# Redesigning a minibinder against a GntR family regulator

The target was a DNA-binding GntR family transcriptional regulator from Pseudomonadota.

Target sequence: MTATKSTATKSSMSAEVADKIRDAIINAAFDFGEALSEENLAAAFDVSRTPIREALNLLQLEGLVNIVPKSGTYVFTPSLEDIIELCEYRACLELQAAELSAMRNPLNLAAALERLLGQMEQAVHDGDIRIYGQLDTQYHLAFLENAGNRYLMQGYRMIMGRVATLRTQLALHAKNEPKRSMHDHAMMIQLIRENKISRLKTVLWTHIMRTSDNFMQAFQDNPIKPLTQKEVVRRKLQQGGAL

Starting binder sequence: NFERYIDEFEEVLQEFLELYQEARFNGASREFLRGIREFIYRVYRIMQRLNDAYENGEEFDEEEAEEILRSFRRRLKAFKRELYRYIERRRRRR

In silico complex, binder last:
Amino acid sequence: MTATKSTATKSSMSAEVADKIRDAIINAAFDFGEALSEENLAAAFDVSRTPIREALNLLQLEGLVNIVPKSGTYVFTPSLEDIIELCEYRACLELQAAELSAMRNPLNLAAALERLLGQMEQAVHDGDIRIYGQLDTQYHLAFLENAGNRYLMQGYRMIMGRVATLRTQLALHAKNEPKRSMHDHAMMIQLIRENKISRLKTVLWTHIMRTSDNFMQAFQDNPIKPLTQKEVVRRKLQQGGAL
Amino acid sequence: NFERYIDEFEEVLQEFLELYQEARFNGASREFLRGIREFIYRVYRIMQRLNDAYENGEEFDEEEAEEILRSFRRRLKAFKRELYRYIERRRRRR
């Protein structure tokens, strides 16, 4: 008699699969609109289709994939409206988080941002655009982490994957200069130390919206094309079978 | 006179920010809102340059700053007129 593996083991597997697929989407290992095969994913993770299907359902709830009945599962494809609306919502959440964190945890917030700024400076020197993008995400997340409001953080997590994916996919084509962004980041730390919360919010808003405008311009200049099936297979082989 | 011009550009920045919020509340087009944002970015950039010059003990051209300030105020008035025409057209459609 073969004992069945615990439900907790299956649940952990689905969460682990979802995390790895999410990271692959964010890091552009899958393109916008790319078809995802349950069979291929099950083989790549050495699991049955059940944890794969559960992972894809979770990712659909996060807006990172679309499960289309009788057609398949696809990585999300942003519209221009998605870029605008995601950045407006991001600004709404981050501005409130910046205010709360600066009022409630100014020393912890400033220390976290200073550490990240130093790491971002190193990423700029190294020319590591991907690491810079990851650190930029952590910089903005620090406002949420120090806001002392778990529901604000939960709301922000609903859009983090899509925002990070836009950053990775569009940053190389955007008029978003690291020098200007680094100046904004340094200014915000100074304003936190000076307890100038209203001006902190203005700098943060301007920073977010300028980045959004640059992403929209890059999207219009470089429209995203769905991959053909042949191109999908070629790309996966070039990735060394990491699927 | 750095302080005077920094204060005047900050006043203009606040007026653009208020206009932006009013335009957004009234459902102005995305293109109109982006137009306002582009001027907010320009005002902010000039304020940053003035602050940097002040801290570094550099000189600035007061006549040029006055011209730029006057230009922003003219553009602000133009945006306001366009917004209020938009608001009036929407009220008539209701």

All structures and outcomes here are a model's predictions, plausible but not checked by experiment.

Design 1. Y20L replaced a tyrosine in the binder's first helix that rested against the target's W205. Predicted affinity decreased sharply from that of the starting design. The model could not place this binder reliably, so its contacts are unknown, but leucine may be too small to stand in for the broad aromatic ring.

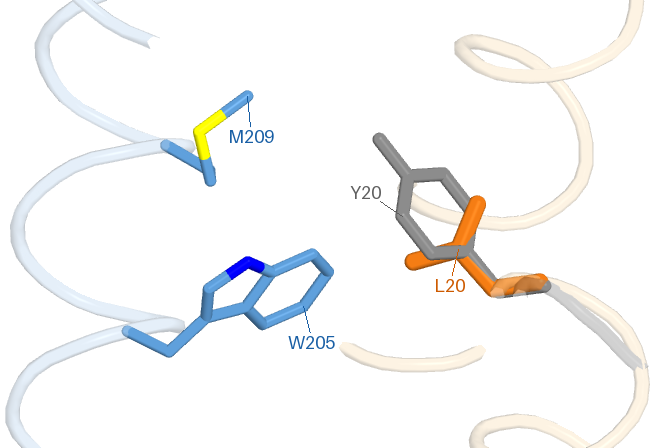
Y20L overlaid on the earlier pose near target W205 and M209, with the old side chain gray, the new one orange and target residues blue. These views use one predicted model apiece and draw its polar contacts as dashes; only those that persist from model to model count as bonds in the text.

Design 2. E10Q changed a first-helix glutamate that only grazed the target's R199. This was predicted to impair binding severely, and no dependable pose emerged. The replacement removed a negative charge near an arginine, but such a faint contact does not explain so large an effect.

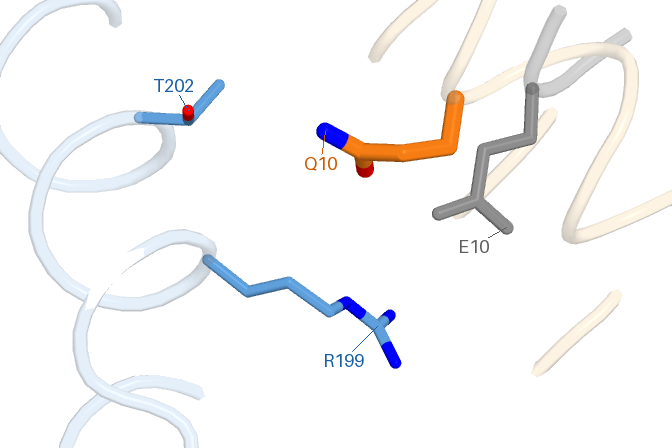
E10Q beside target R199 and T202.

Design 3. E10F+Y41D changed the same glutamate and a second-helix tyrosine that lay against the target's T206, M209, R210 and D213, hydrogen bonding to D213 and the backbone of M209 and R210. Predicted affinity increased greatly, making this the best design so far, and both replacements were carried forward. The binder shifted: F10 settled against target R199, T202 and V203, while D41 formed a salt bridge with R180. Binder D7 also paired with R199, L13 reached T202, and R37 gave up W205 for packing on D213. A ring covering nonpolar surface and an acid facing an arginine both make chemical sense, though the credit cannot be divided between them.

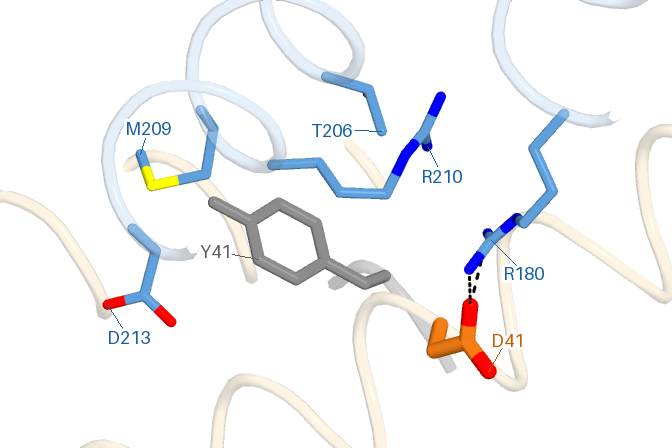
Y41D with target R180, T206, M209, R210 and D213.

Design 4. Y20L+R24Y altered two first-helix residues: Y20, now lying against the target's M209, and R24, which brushed I84. The pair was predicted to impair binding badly. The pose moved, putting L20 against target D213 and Y24 against I84 and M216. Binder Y44 traded D184 for R180, F10 lost R199, and L13 lost T202. The new packing probably did not repay those losses, and design 1 makes Y20L a suspect.

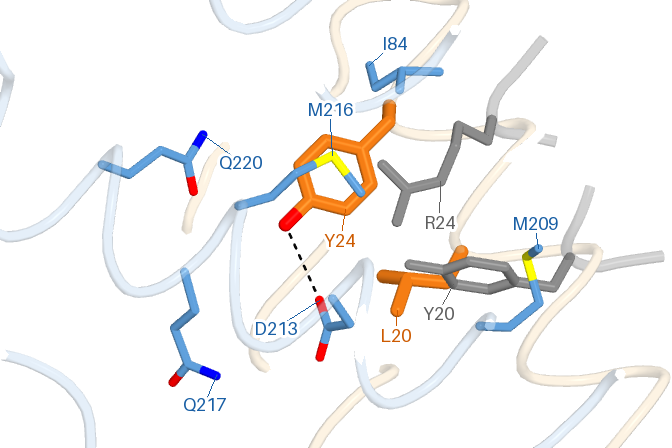
Y20L+R24Y near target I84, M209, D213 and M216.

Design 5. R30Q+M47H replaced two second-helix residues, an arginine with no lasting target contact and a methionine touching the target's M187. The result was a large decrease in predicted affinity. Q30 hydrogen bonded to target E81, but H47 held no stable contact, and binder N51 also lost M187. Uncovering that hydrophobic side chain is a plausible cause, although neither replacement was tested alone.

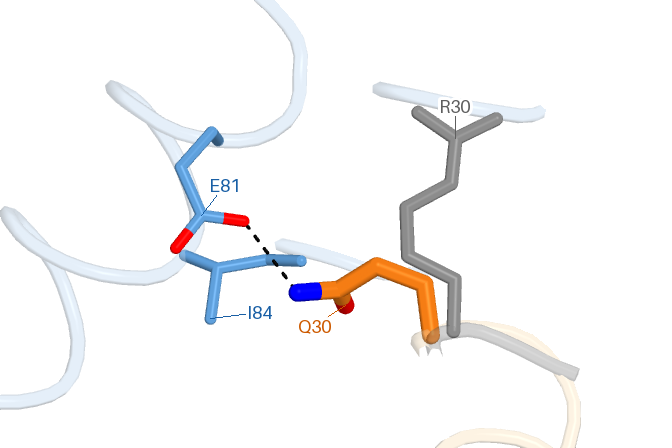
R30Q near target E81 and I84, with the old binder overlaid on the new pose.

Design 6. E18T changed a first-helix residue that made no consistent contact with the target. Predicted affinity decreased. T18 stayed clear of the target too, so the contacts offer no explanation. Threonine's branched side chain suits helices less well than glutamate, which may have mattered.

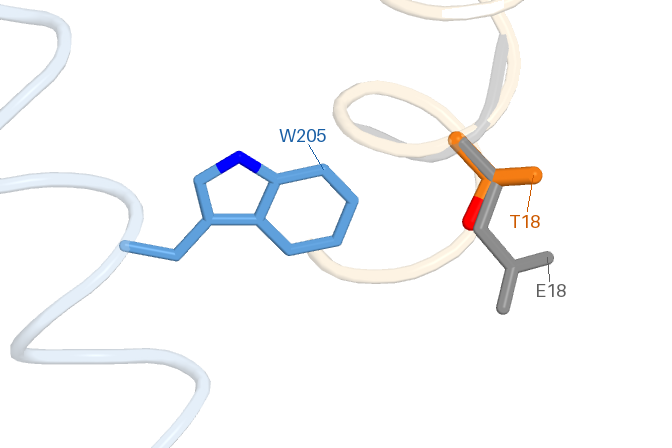
E18T and target W205, with the old binder overlaid on the new pose.

Design 7. D7P put proline in place of the first-helix aspartate that formed a salt bridge with the target's R199. It was predicted to impair binding heavily, and the binder's placement became uncertain. Proline cannot make that charge pair and lacks the backbone hydrogen a helix uses for bonding, so either could be responsible.

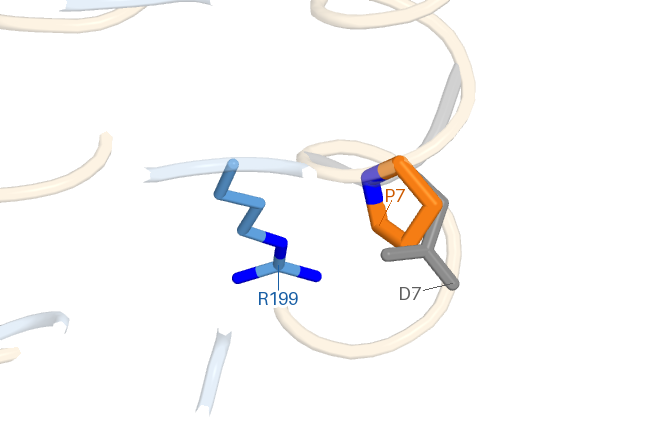
D7P overlaid on the earlier pose beside target R199.

Design 8. R45K+Q48R changed two second-helix residues. R45 sat near the target's similarly charged R180, while Q48 hydrogen bonded to H183 and touched both H183 and M187. Predicted affinity decreased steeply, with no trustworthy pose to inspect. K45 kept one positive charge and R48 added another, perhaps too much near the target's K179 and R180.

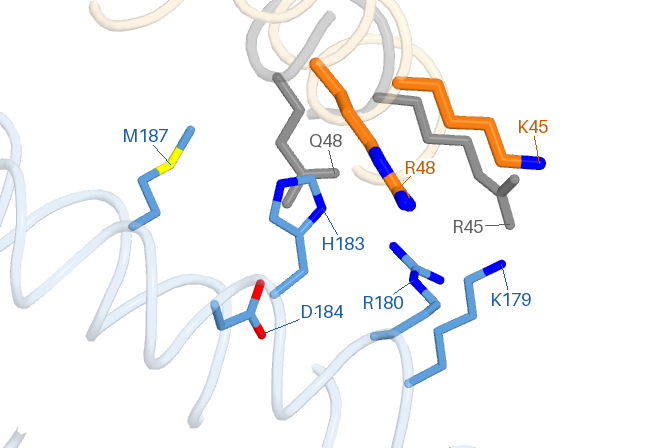
R45K+Q48R overlaid on the earlier pose near target K179, R180, H183, D184 and M187.

Design 9. F10T replaced the binder phenylalanine covering the target's R199, T202 and V203. A large decrease in predicted affinity followed, and the model found no convincing pose. Threonine is probably too small and polar to cover that patch. This single replacement suggests that the arrangement reached in design 3 depended on F10.

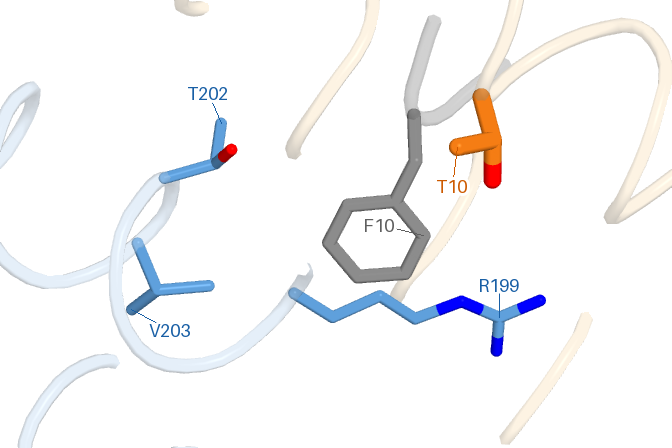
F10T with target R199, T202 and V203.

Design 10. R34F changed a second-helix arginine that had no persistent target contact in the best design so far. This was predicted to improve binding, and F34 was kept in the new best design so far. Its ring lay against the target's M216. Methionine packs well with aromatic rings, so the replacement likely gave an idle position a useful hydrophobic contact.

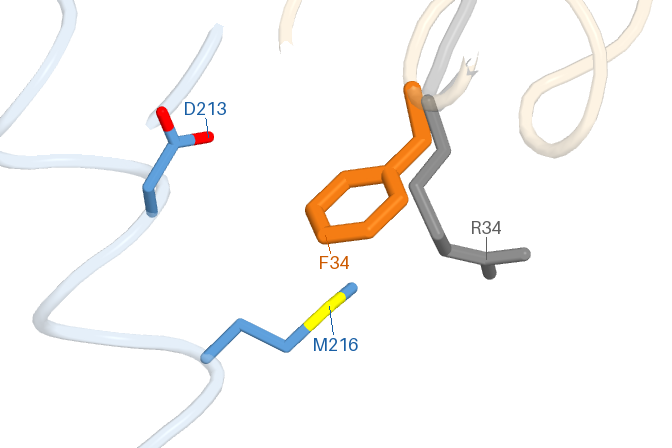
R34F near target D213 and M216, with the old binder overlaid on the new pose.

Design 11. R24K+R45E changed binder R24, which by now formed salt bridges with the target's E81 and E88, and R45, still close to R180. Together they were predicted to impair binding. K24 held E88 but not E81, and E45 found no regular partner. Binder Q48 gained a hydrogen bond to H183, while D41 lost its salt bridge with R180. The two lost charge pairs may explain the result, with lysine's smaller charged tip less able to span two glutamates.

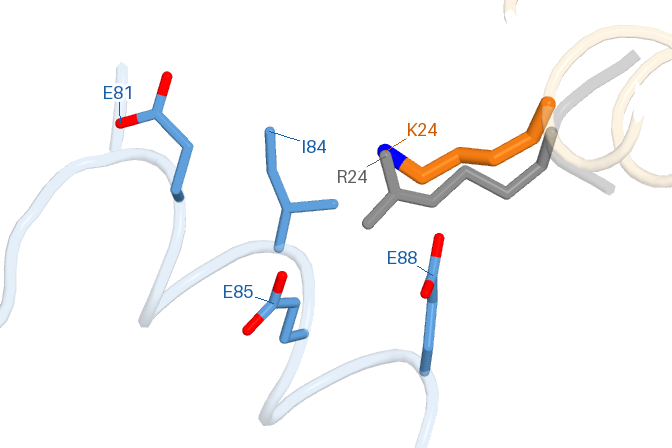
R24K with target E81, I84, E85 and E88.

Design 12. L17F enlarged a first-helix leucine that leaned on the target's W205. Predicted affinity decreased. F17 still touched W205, and binder R30, F34 and R45 gained packing on I84, D213 and R180, respectively, but E55 lost its hydrogen bond to Q190. The bulkier ring may have nudged the binder out of its best fit, though the contacts do not settle this.

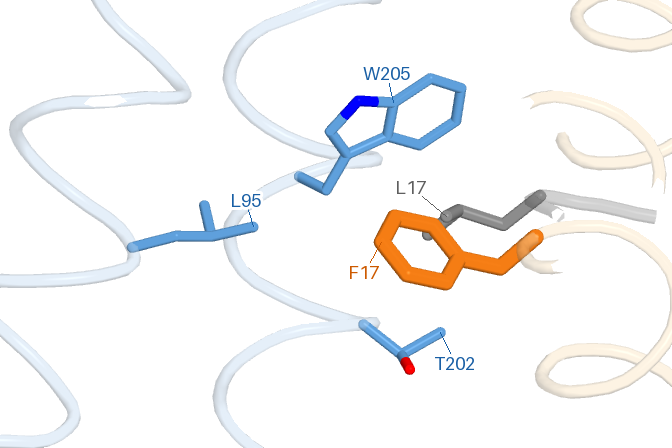
L17F among target L95, T202 and W205.

Design 13. D7E+D41V replaced the binder aspartates paired with the target's R199 and R180, respectively. The combination was predicted to impair binding drastically and left the pose unresolved. Valine cannot form a salt bridge, which makes D41V the more obvious suspect, but glutamate's extra length at position 7 could also have contributed.

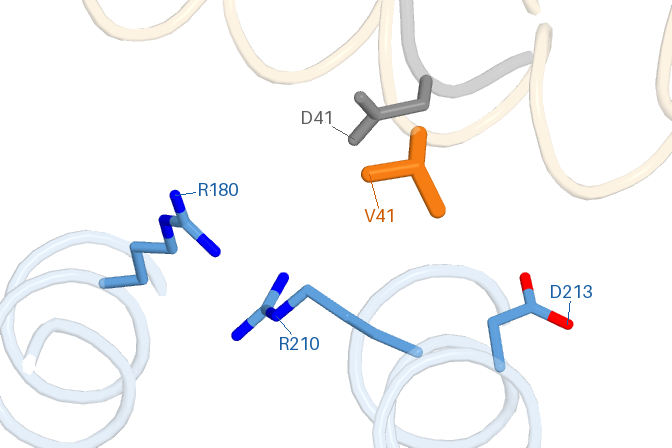
D41V near target R180, R210 and D213.

Design 14. R37K changed a second-helix arginine that packed against the target's M209 and D213, formed a salt bridge with D213, and hydrogen bonded to S212 and the M209 backbone. Predicted affinity was essentially unchanged, and R37 was retained. Lysine reproduced all these contacts, suggesting that either long, positive side chain can serve here.

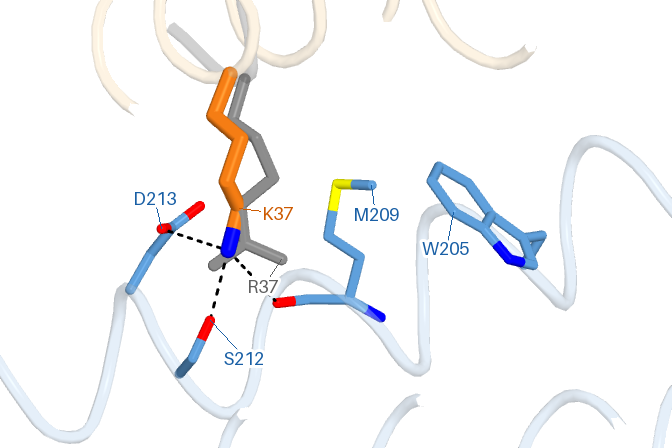
R37K with target W205, M209, S212 and D213.

Design 15. R45P replaced the binder arginine lying near the positive charge of the target's R180. It was predicted to impair binding. P45 made no lasting target contact, and any relief from repulsion was probably outweighed by putting proline in the middle of the second helix.

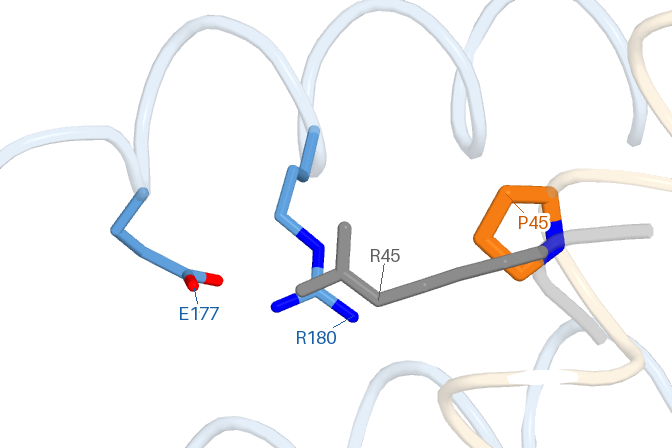
R45P near target E177 and R180.

Design 16. Q48M changed the binder glutamine that, in the best design so far, touched the target's H183 and hydrogen bonded to D184. Predicted affinity increased, and the replacement was kept. M48 lay across H183 and M187, and binder R45 gained packing against R180. Covering the histidine ring and methionine with a flexible nonpolar chain was apparently worth more than the lost hydrogen bond.

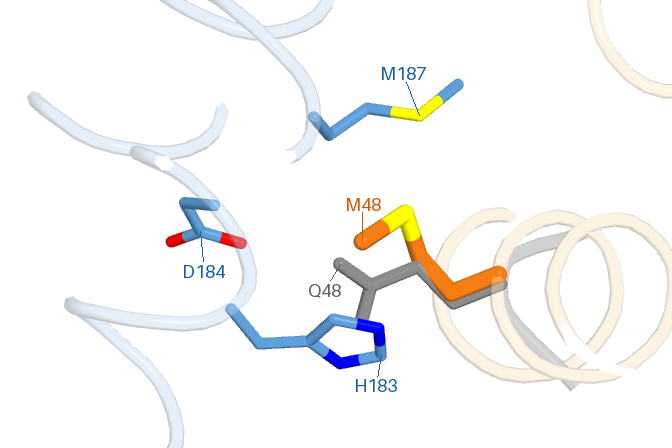
Q48M with target H183, D184 and M187.

The best design overall was design 16, carrying E10F+R34F+Y41D+Q48M. Its predicted affinity was far higher than that of the starting design, and its interface was modelled with confidence.

Final binder sequence: NFERYIDEFFEVLQEFLELYQEARFNGASREFLFGIREFIDRVYRIMMRLNDAYENGEEFDEEEAEEILRSFRRRLKAFKRELYRYIERRRRRR

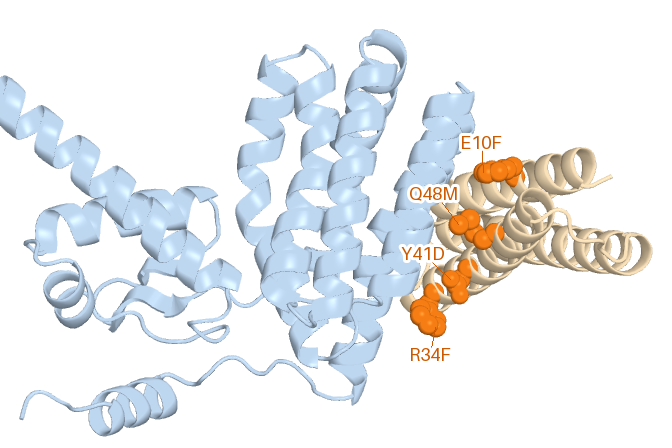
The final complex, with the target pale blue, the binder pale orange and side chains that differ from the start as orange spheres.

For this target, the predictions favor covering several nonpolar patches with well-fitted side chains. Binder position 10 suited an aromatic ring against target M187, R199 and V203, position 34 another against M216, and position 48 a methionine over H183 and M187. Binder L17, Y20 and I40 gathered around the target's W205, where both enlarging L17 and shrinking Y20 decreased predicted affinity.

The predictions also favor complementary charges around those patches: binder aspartates at 7 and 41 facing target R199 and R180, arginine at 24 reaching E81 and E88, and arginine or lysine at 37 facing D213. The evidence at 24 and 41 came only from paired replacements. The models argue against proline in these helices, threonine at 10 or 18 and, more tentatively, uncovering the target's M187 or adding positive charge near R180.